Shaping a minibinder against HPr

The signature residue of HPr is a loop histidine, which carries a phosphoryl group in bacterial sugar uptake. Our target was this phosphocarrier protein, from Bacillota, and our binder was a helical miniprotein of 92 residues. Nothing here was measured: every structure and every effect on binding is a prediction.

The target sequence: MQKLTYKVKKMVGIHARPASALAQFARMYQSDIKLYCQNRCANAKRMVEIMELSIHKDEEILFEICGEDECRVVKALQQYCHSYL

The starting binder: SESRKGLLEILLGMEDAIFERRDPERIKKFFMELAKLVKGNAKFSKRIAEILEKFLEFLRDDFPQFGDFSEEMRELIEEVLRELRERREEED

The predicted pose of the binder on its target:
């Protein structure tokens, strides 16, 4: 299992576009990816669950990545967060 | 409750069809089921209604690329959005 924490720079949450983009990115990988914010959990491959978290700017999020490609996923996700979140 | 699970499952099914990109008929089918629930007596929380509104706005604004259902689907989306907003006003 790999873990990644990140402090959100852009507004995320009830806005559907960032949630859709993150979910599409996550669906490219085999690993299970869970997203936490303030002790609430979402499947990062599902746009609607990400929206339910209501993530705002400056909130800390945690990804938990588990699967055969988890090491590749954590590196790719690190870049994704820096580029888009 | 039951209404929240039904609406959420329909939205998740539509989301899966969107990411496959090849099945606008499946998206339309799921949306027709969603419209039926919203126009019926189904109850849902303000939080789920908000998510539903934002998801429908996303489909309307960012999904016109599905071409062959855009005009009919857009009108249906606007009808469902209007119904959702009216139901929230009545319950508030």
């Amino acid at each position: 299992m790999q873990k990644l924490t990140y402090k959100v720079k852009k507004m995320v949450g009830i806005h559907a576009r960032p949630a859709s983009a993150l979910a599409q990115f996550a669906r490219m990988y085999q690993s299970d990816i869970k997203l936490y914010c303030q002790n609430r959990c979402a499947n990062a491959k599902r746009m609607v669950e990400i929206m339910e978290l209501s993530i705002h700017k400056d909130e800390e999020i945690l990804f938990e990545i588990c699967g055969e490609d988890e090491c590749r996923v954590v590196k790719a996700l690190q870049q994704y967060c820096h580029s888009y979140l | 409750s039951e209404s929240r699970k039904g609406l959420l499952e329909i939205l998740l099914g539509m989301e899966d069809a969107i990411f496959e990109r090849r099945d606008p008929e499946r998206i339309k089918k799921f949306f027709m089921e969603l419209a039926k629930l919203v126009k019926g007596n189904a109850k849902f929380s303000k939080r789920i209604a908000e998510i539903l509104e934002k998801f429908l706005e996303f489909l309307r604004d960012d999904f016109p690329q599905f071409g062959d259902f855009s005009e009919e689907m857009r009108e249906l989306i606007e009808e469902v959005l209007r119904e959702l907003r009216e139901r929230r006003e009545e319950e508030d």

The model could not place this starting binder on the target with confidence. A script chose the swaps, and each variant was compared with the incumbent, the best design up to that point. Swaps always refer to the binder.

1. The first variant paired Phe19Lys in helix 1 with Phe58Met in helix 3, and per the model, binding moved downward. Both swaps removed an aromatic ring, but with no reliable pose before or after, contacts could not explain the result. We kept the starting design.

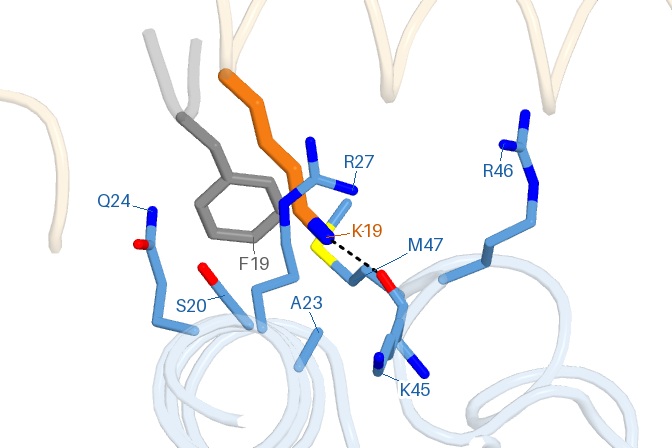
Phe19Lys near target Ser20, Gln24, Arg27 and Met47, with the old side chain gray, the new one orange and the target's residues blue. Throughout, dashed lines are the polar contacts of just the one model drawn; some don't hold up in repeat predictions, and the text doesn't count them.

2. The Lys54Asp substitution, in helix 3, greatly enhanced predicted affinity. A confident pose emerged, in which Asp54 hydrogen-bonded to target His15 and the backbone of Ala16, and lay against both residues and Met51. Ala16 sits at the start of a helix, where free backbone NH groups welcome a negative charge, so a carboxylate plausibly suited this spot far better than lysine. This became the incumbent.

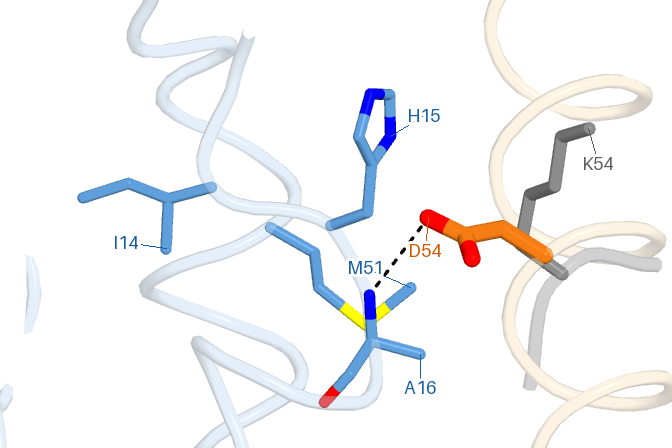
Lys54Asp beside target Ile14, His15, Ala16 and Met51.

3. The binder with Phe19Thr and Phe55Asn was predicted to underperform the incumbent by a wide margin. Phe19 had rested on target Ser20, Gln24, Arg27 and Met47, and Phe55, in helix 3, on Met47, Val48 and Met51. With small polar residues in their place, the pose became uncertain. Uncovering that greasy patch was the likely cost, though we could not divide it between the swaps.

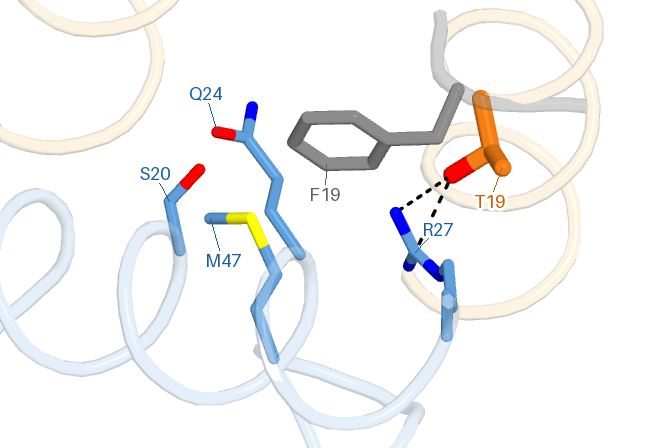
Phe19Thr with target Ser20, Gln24, Arg27 and Met47.

4. Here was the model's call for Leu12Phe with Phe58Leu: binding was down. In helix 1, Phe12 kept contact with target Val48 and reached Glu49, but lost Leu12's backbone hydrogen bond to Arg46. Leu58 still touched target Ala16 and Met47, but fell short of Arg17 and Ser20, which the ring had covered. Binder Asp54 also lost its bond to His15. Either swap could have been responsible.

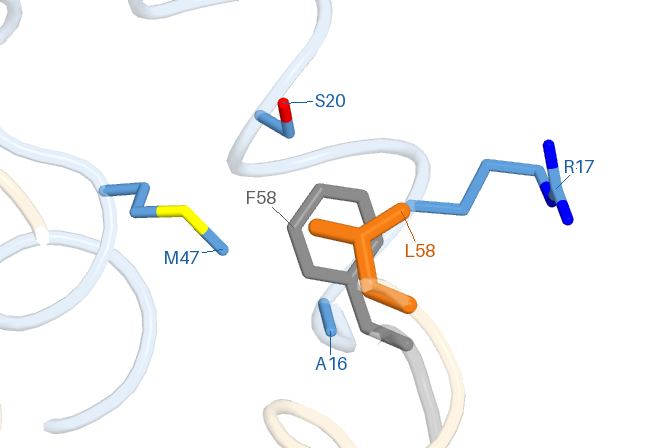
Phe58Leu against target Ala16, Arg17, Ser20 and Met47.

5. After Arg47Phe, in helix 3, modelled binding moved downward. The arginine had hydrogen-bonded to target Ser54 and the backbone of Glu52, despite lying near the like charge of Arg40. Phenylalanine removed that repulsion and leaned on Glu52 and Ser54, but its ring could make neither bond. The hydrogen bonds were apparently worth more.

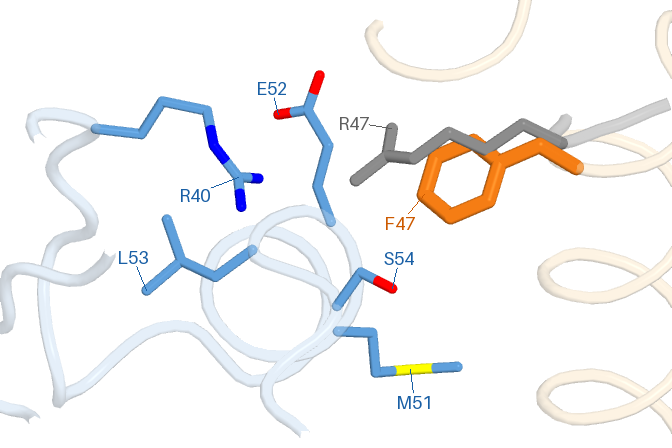
Arg47Phe near target Arg40, Glu52 and Ser54.

6. The Asp54Asn substitution reduced predicted affinity. Asparagine is nearly the same shape as aspartate, yet it gave up the hydrogen bonds to target His15 and Ala16 and the contact with Met51, touching only Ile14. Together with the lysine result, this suggested that the negative charge itself mattered. Asp54 stayed.

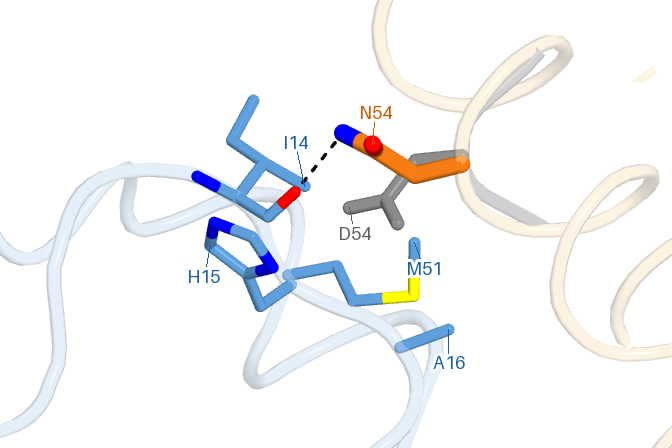
Asp54Asn beside target Ile14, His15, Ala16 and Met51.

7. The binder with Phe55Tyr and Phe58Tyr fell far below the incumbent in the prediction. The phenylalanines had covered a stretch from target Ala16 and Ser20 across to Met47, Val48 and Met51, and with tyrosines the model no longer settled on a pose. A hydroxyl needs room and a polar partner, and perhaps at least one of them lacked these.

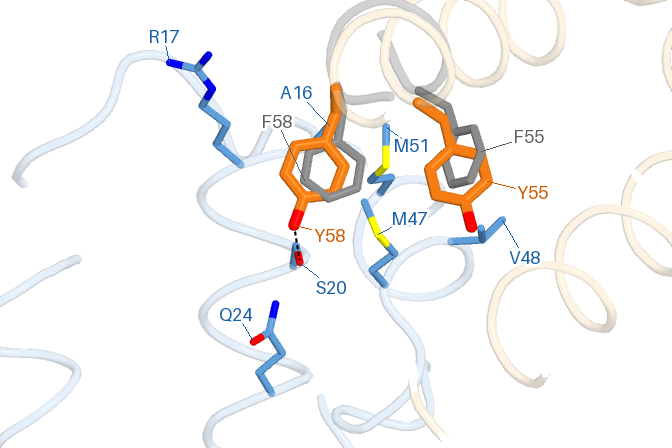
Phe55Tyr and Phe58Tyr with target Ala16, Arg17, Ser20, Met47, Val48 and Met51.

8. For Leu12Lys, the computed call was that binding was up. Like leucine, lysine touched target Val48 and hydrogen-bonded through its backbone to Arg46, so the contacts did not explain the gain. A positive charge near target Glu49 and Glu52 may have helped, although no salt bridge appeared in this variant. Lys12 joined Asp54 in the new incumbent.

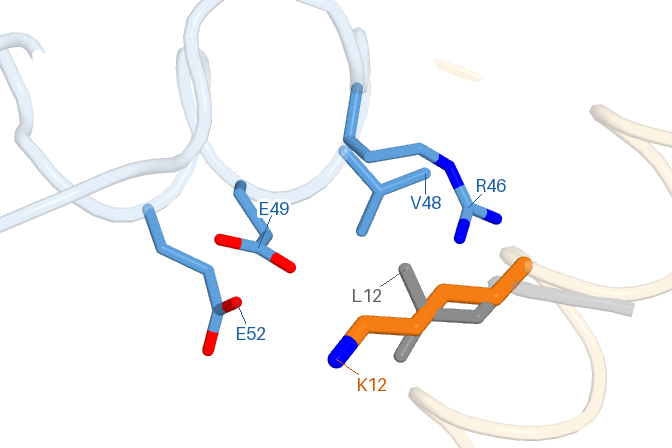
Leu12Lys near target Arg46, Val48, Glu49 and Glu52.

9. Per the model, binding after Leu11Phe, in helix 1, moved sharply downward. Both side chains touched target Val48, but the surroundings changed. Binder Lys12 came off Val48, Glu15 lost its hydrogen bond to that residue's backbone, and Asp54 lost its bond to His15. The larger ring probably disturbed the fit, and a new salt bridge from binder Arg4 to target Glu52 did not make up for it.

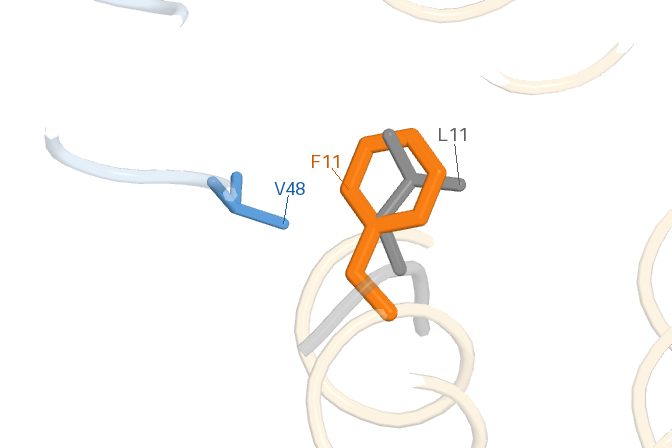
Leu11Phe against target Val48.

10. The Leu11Ile substitution greatly reduced predicted affinity. Isoleucine also reached target Val48, and the Arg4 salt bridge appeared again, but binder Lys12 left Val48 and Phe55 left Met51. Isoleucine has leucine's volume, with its branch closer to the backbone. Taking both swaps at this position together, we inferred that leucine's particular shape mattered.

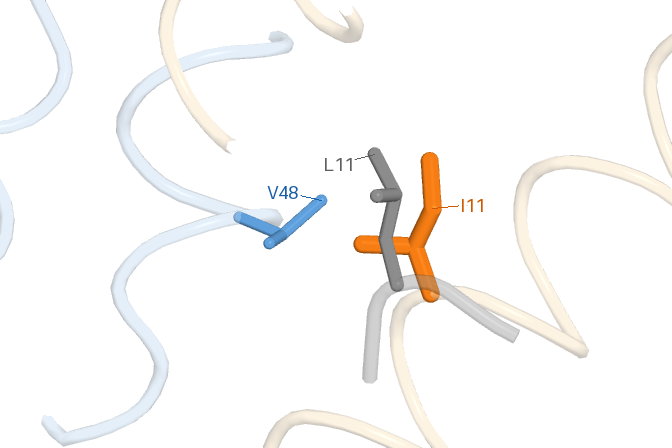
Leu11Ile against target Val48.

11. The binder with Leu8His, in helix 1, was predicted to underperform the incumbent badly. Leucine had lain against target Glu52, whereas histidine hydrogen-bonded to it. Binder Asp16 gained a salt bridge to target Arg27, but Lys12 lost Val48, Phe55 lost Met51, and binder Arg47 came near target Arg40. The new polar contacts seemed a poor exchange for that nonpolar packing.

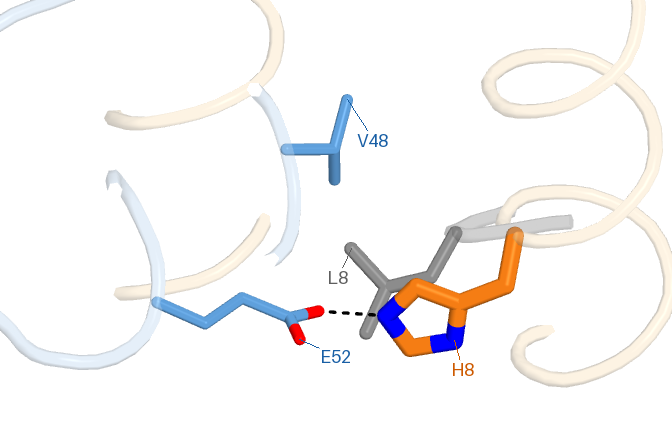
Leu8His near target Val48 and Glu52.

12. The model's call for Glu15Trp, in helix 1, was that binding was far down. The glutamate had formed salt bridges with target Arg27 and Arg46 and hydrogen bonds to the backbone of Met47 and Val48. Tryptophan found contacts with Ser20, Ala23, Arg46 and Met47, but replaced none of those polar bonds, and binder Phe19 slipped off Met47. This positive pocket appeared to need a carboxylate.

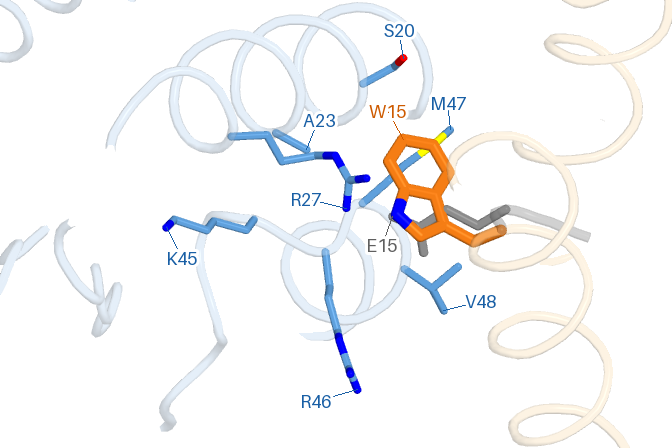
Glu15Trp among target Ser20, Ala23, Arg27, Arg46, Met47 and Val48.

13. After Asp62Val, in helix 3, modelled binding moved neither up nor down to any real extent. Aspartate had formed a salt bridge with target Arg17, while valine made no lasting contact. That bridge may have been worth little because water competes well for exposed charges. Binder Asp54 lost its bond to His15 here too, so that bond alone was probably not decisive. The incumbent stood, with Asp62.

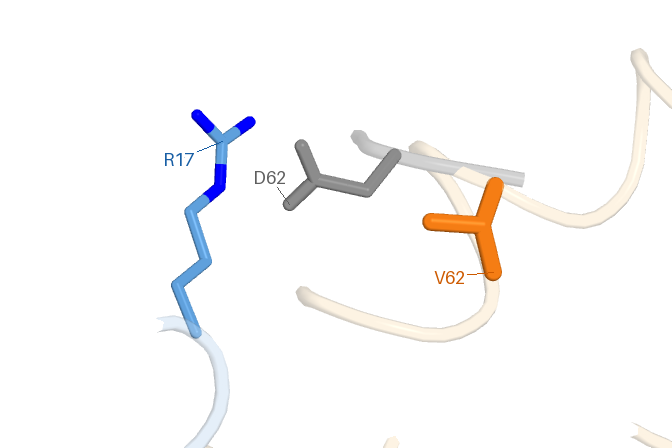
Asp62Val near target Arg17.

14. The Phe58Trp substitution was roughly neutral for predicted affinity. Tryptophan covered target Ala16, Arg17, Ser20 and Met47, just as phenylalanine had, and added a hydrogen bond to Ser20. There was evidently room for a larger ring, though the extra bond brought no clear benefit. We kept Phe58.

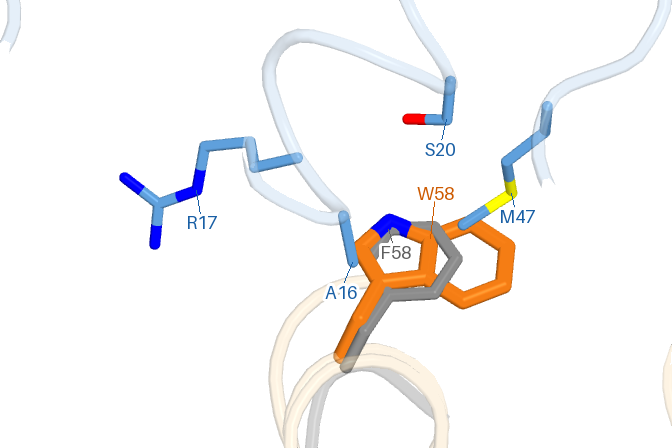
Phe58Trp against target Ala16, Arg17, Ser20 and Met47.

15. The binder with Leu8Ile and Glu53Ile was predicted to outbind the incumbent. Ile8 lay against target Glu52 as leucine had, and position 53, in helix 3, made no steady contact with the target before or after. Binder Lys12 gained a salt bridge to Glu52, and Arg47 shifted its hydrogen bond from the backbone of target Met51 to that of Glu52. A small resettling may have helped, but neither swap could be credited alone. Both were carried forward.

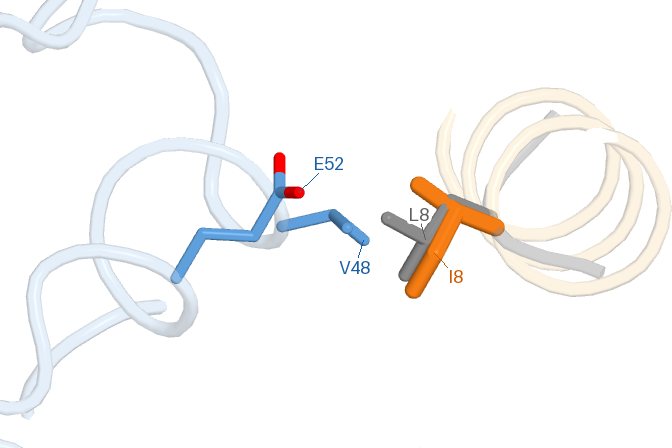
Leu8Ile near target Val48 and Glu52.

16. For Phe58Met, the computed call was that binding was down. Methionine held on to target Ala16 and Met47 but lost Arg17 and Ser20, just as leucine had. Binder Asp61 picked up a salt bridge to Arg17, without rescuing the variant. The likeliest reading was that this surface needed the breadth of a ring, and the incumbent stood.

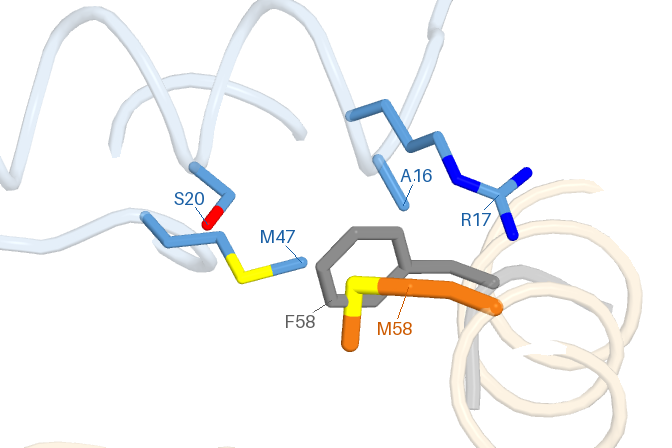
Phe58Met against target Ala16, Arg17, Ser20 and Met47.

The best design overall was therefore variant 15, carrying Leu8Ile, Leu12Lys, Glu53Ile and Lys54Asp. It had a confident pose and was predicted to bind far better than the start.

Its sequence: SESRKGLIEILKGMEDAIFERRDPERIKKFFMELAKLVKGNAKFSKRIAEILIDFLEFLRDDFPQFGDFSEEMRELIEEVLRELRERREEED

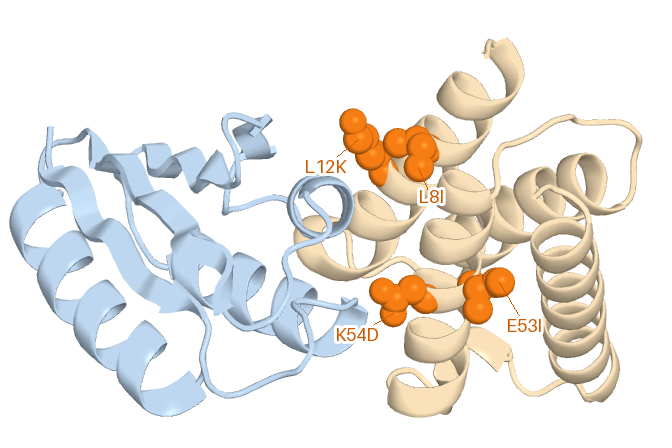
The whole final complex, with the target pale blue, the binder pale orange and the side chains that differ from the start as orange spheres.

So what did this target want? The predictions favored a nonpolar center on target Met47, Val48 and Met51, covered by binder Leu11, Phe19 and Phe55, although the two phenylalanines were only ever changed alongside other residues. Next to them, position 58 did best with a broad ring, phenylalanine or tryptophan, reaching Arg17 and Ser20.

The predictions also favored carboxylates that met the target's backbone: binder Asp54 at His15 and Ala16, and Glu15 at Met47 and Val48, flanked by Arg27 and Arg46. Around target Glu52, they favored Lys12, a hydrogen-bonding Arg47 and an aliphatic residue at position 8, where isoleucine arrived together with Ile53. The salt bridge from Asp62 looked dispensable.

By the same predictions, the things to avoid were giving up either key carboxylate, reshaping Leu11, putting histidine at 8 or phenylalanine at 47, trading the ring at 58 for a slimmer chain, and replacing pairs of interface phenylalanines with more polar residues.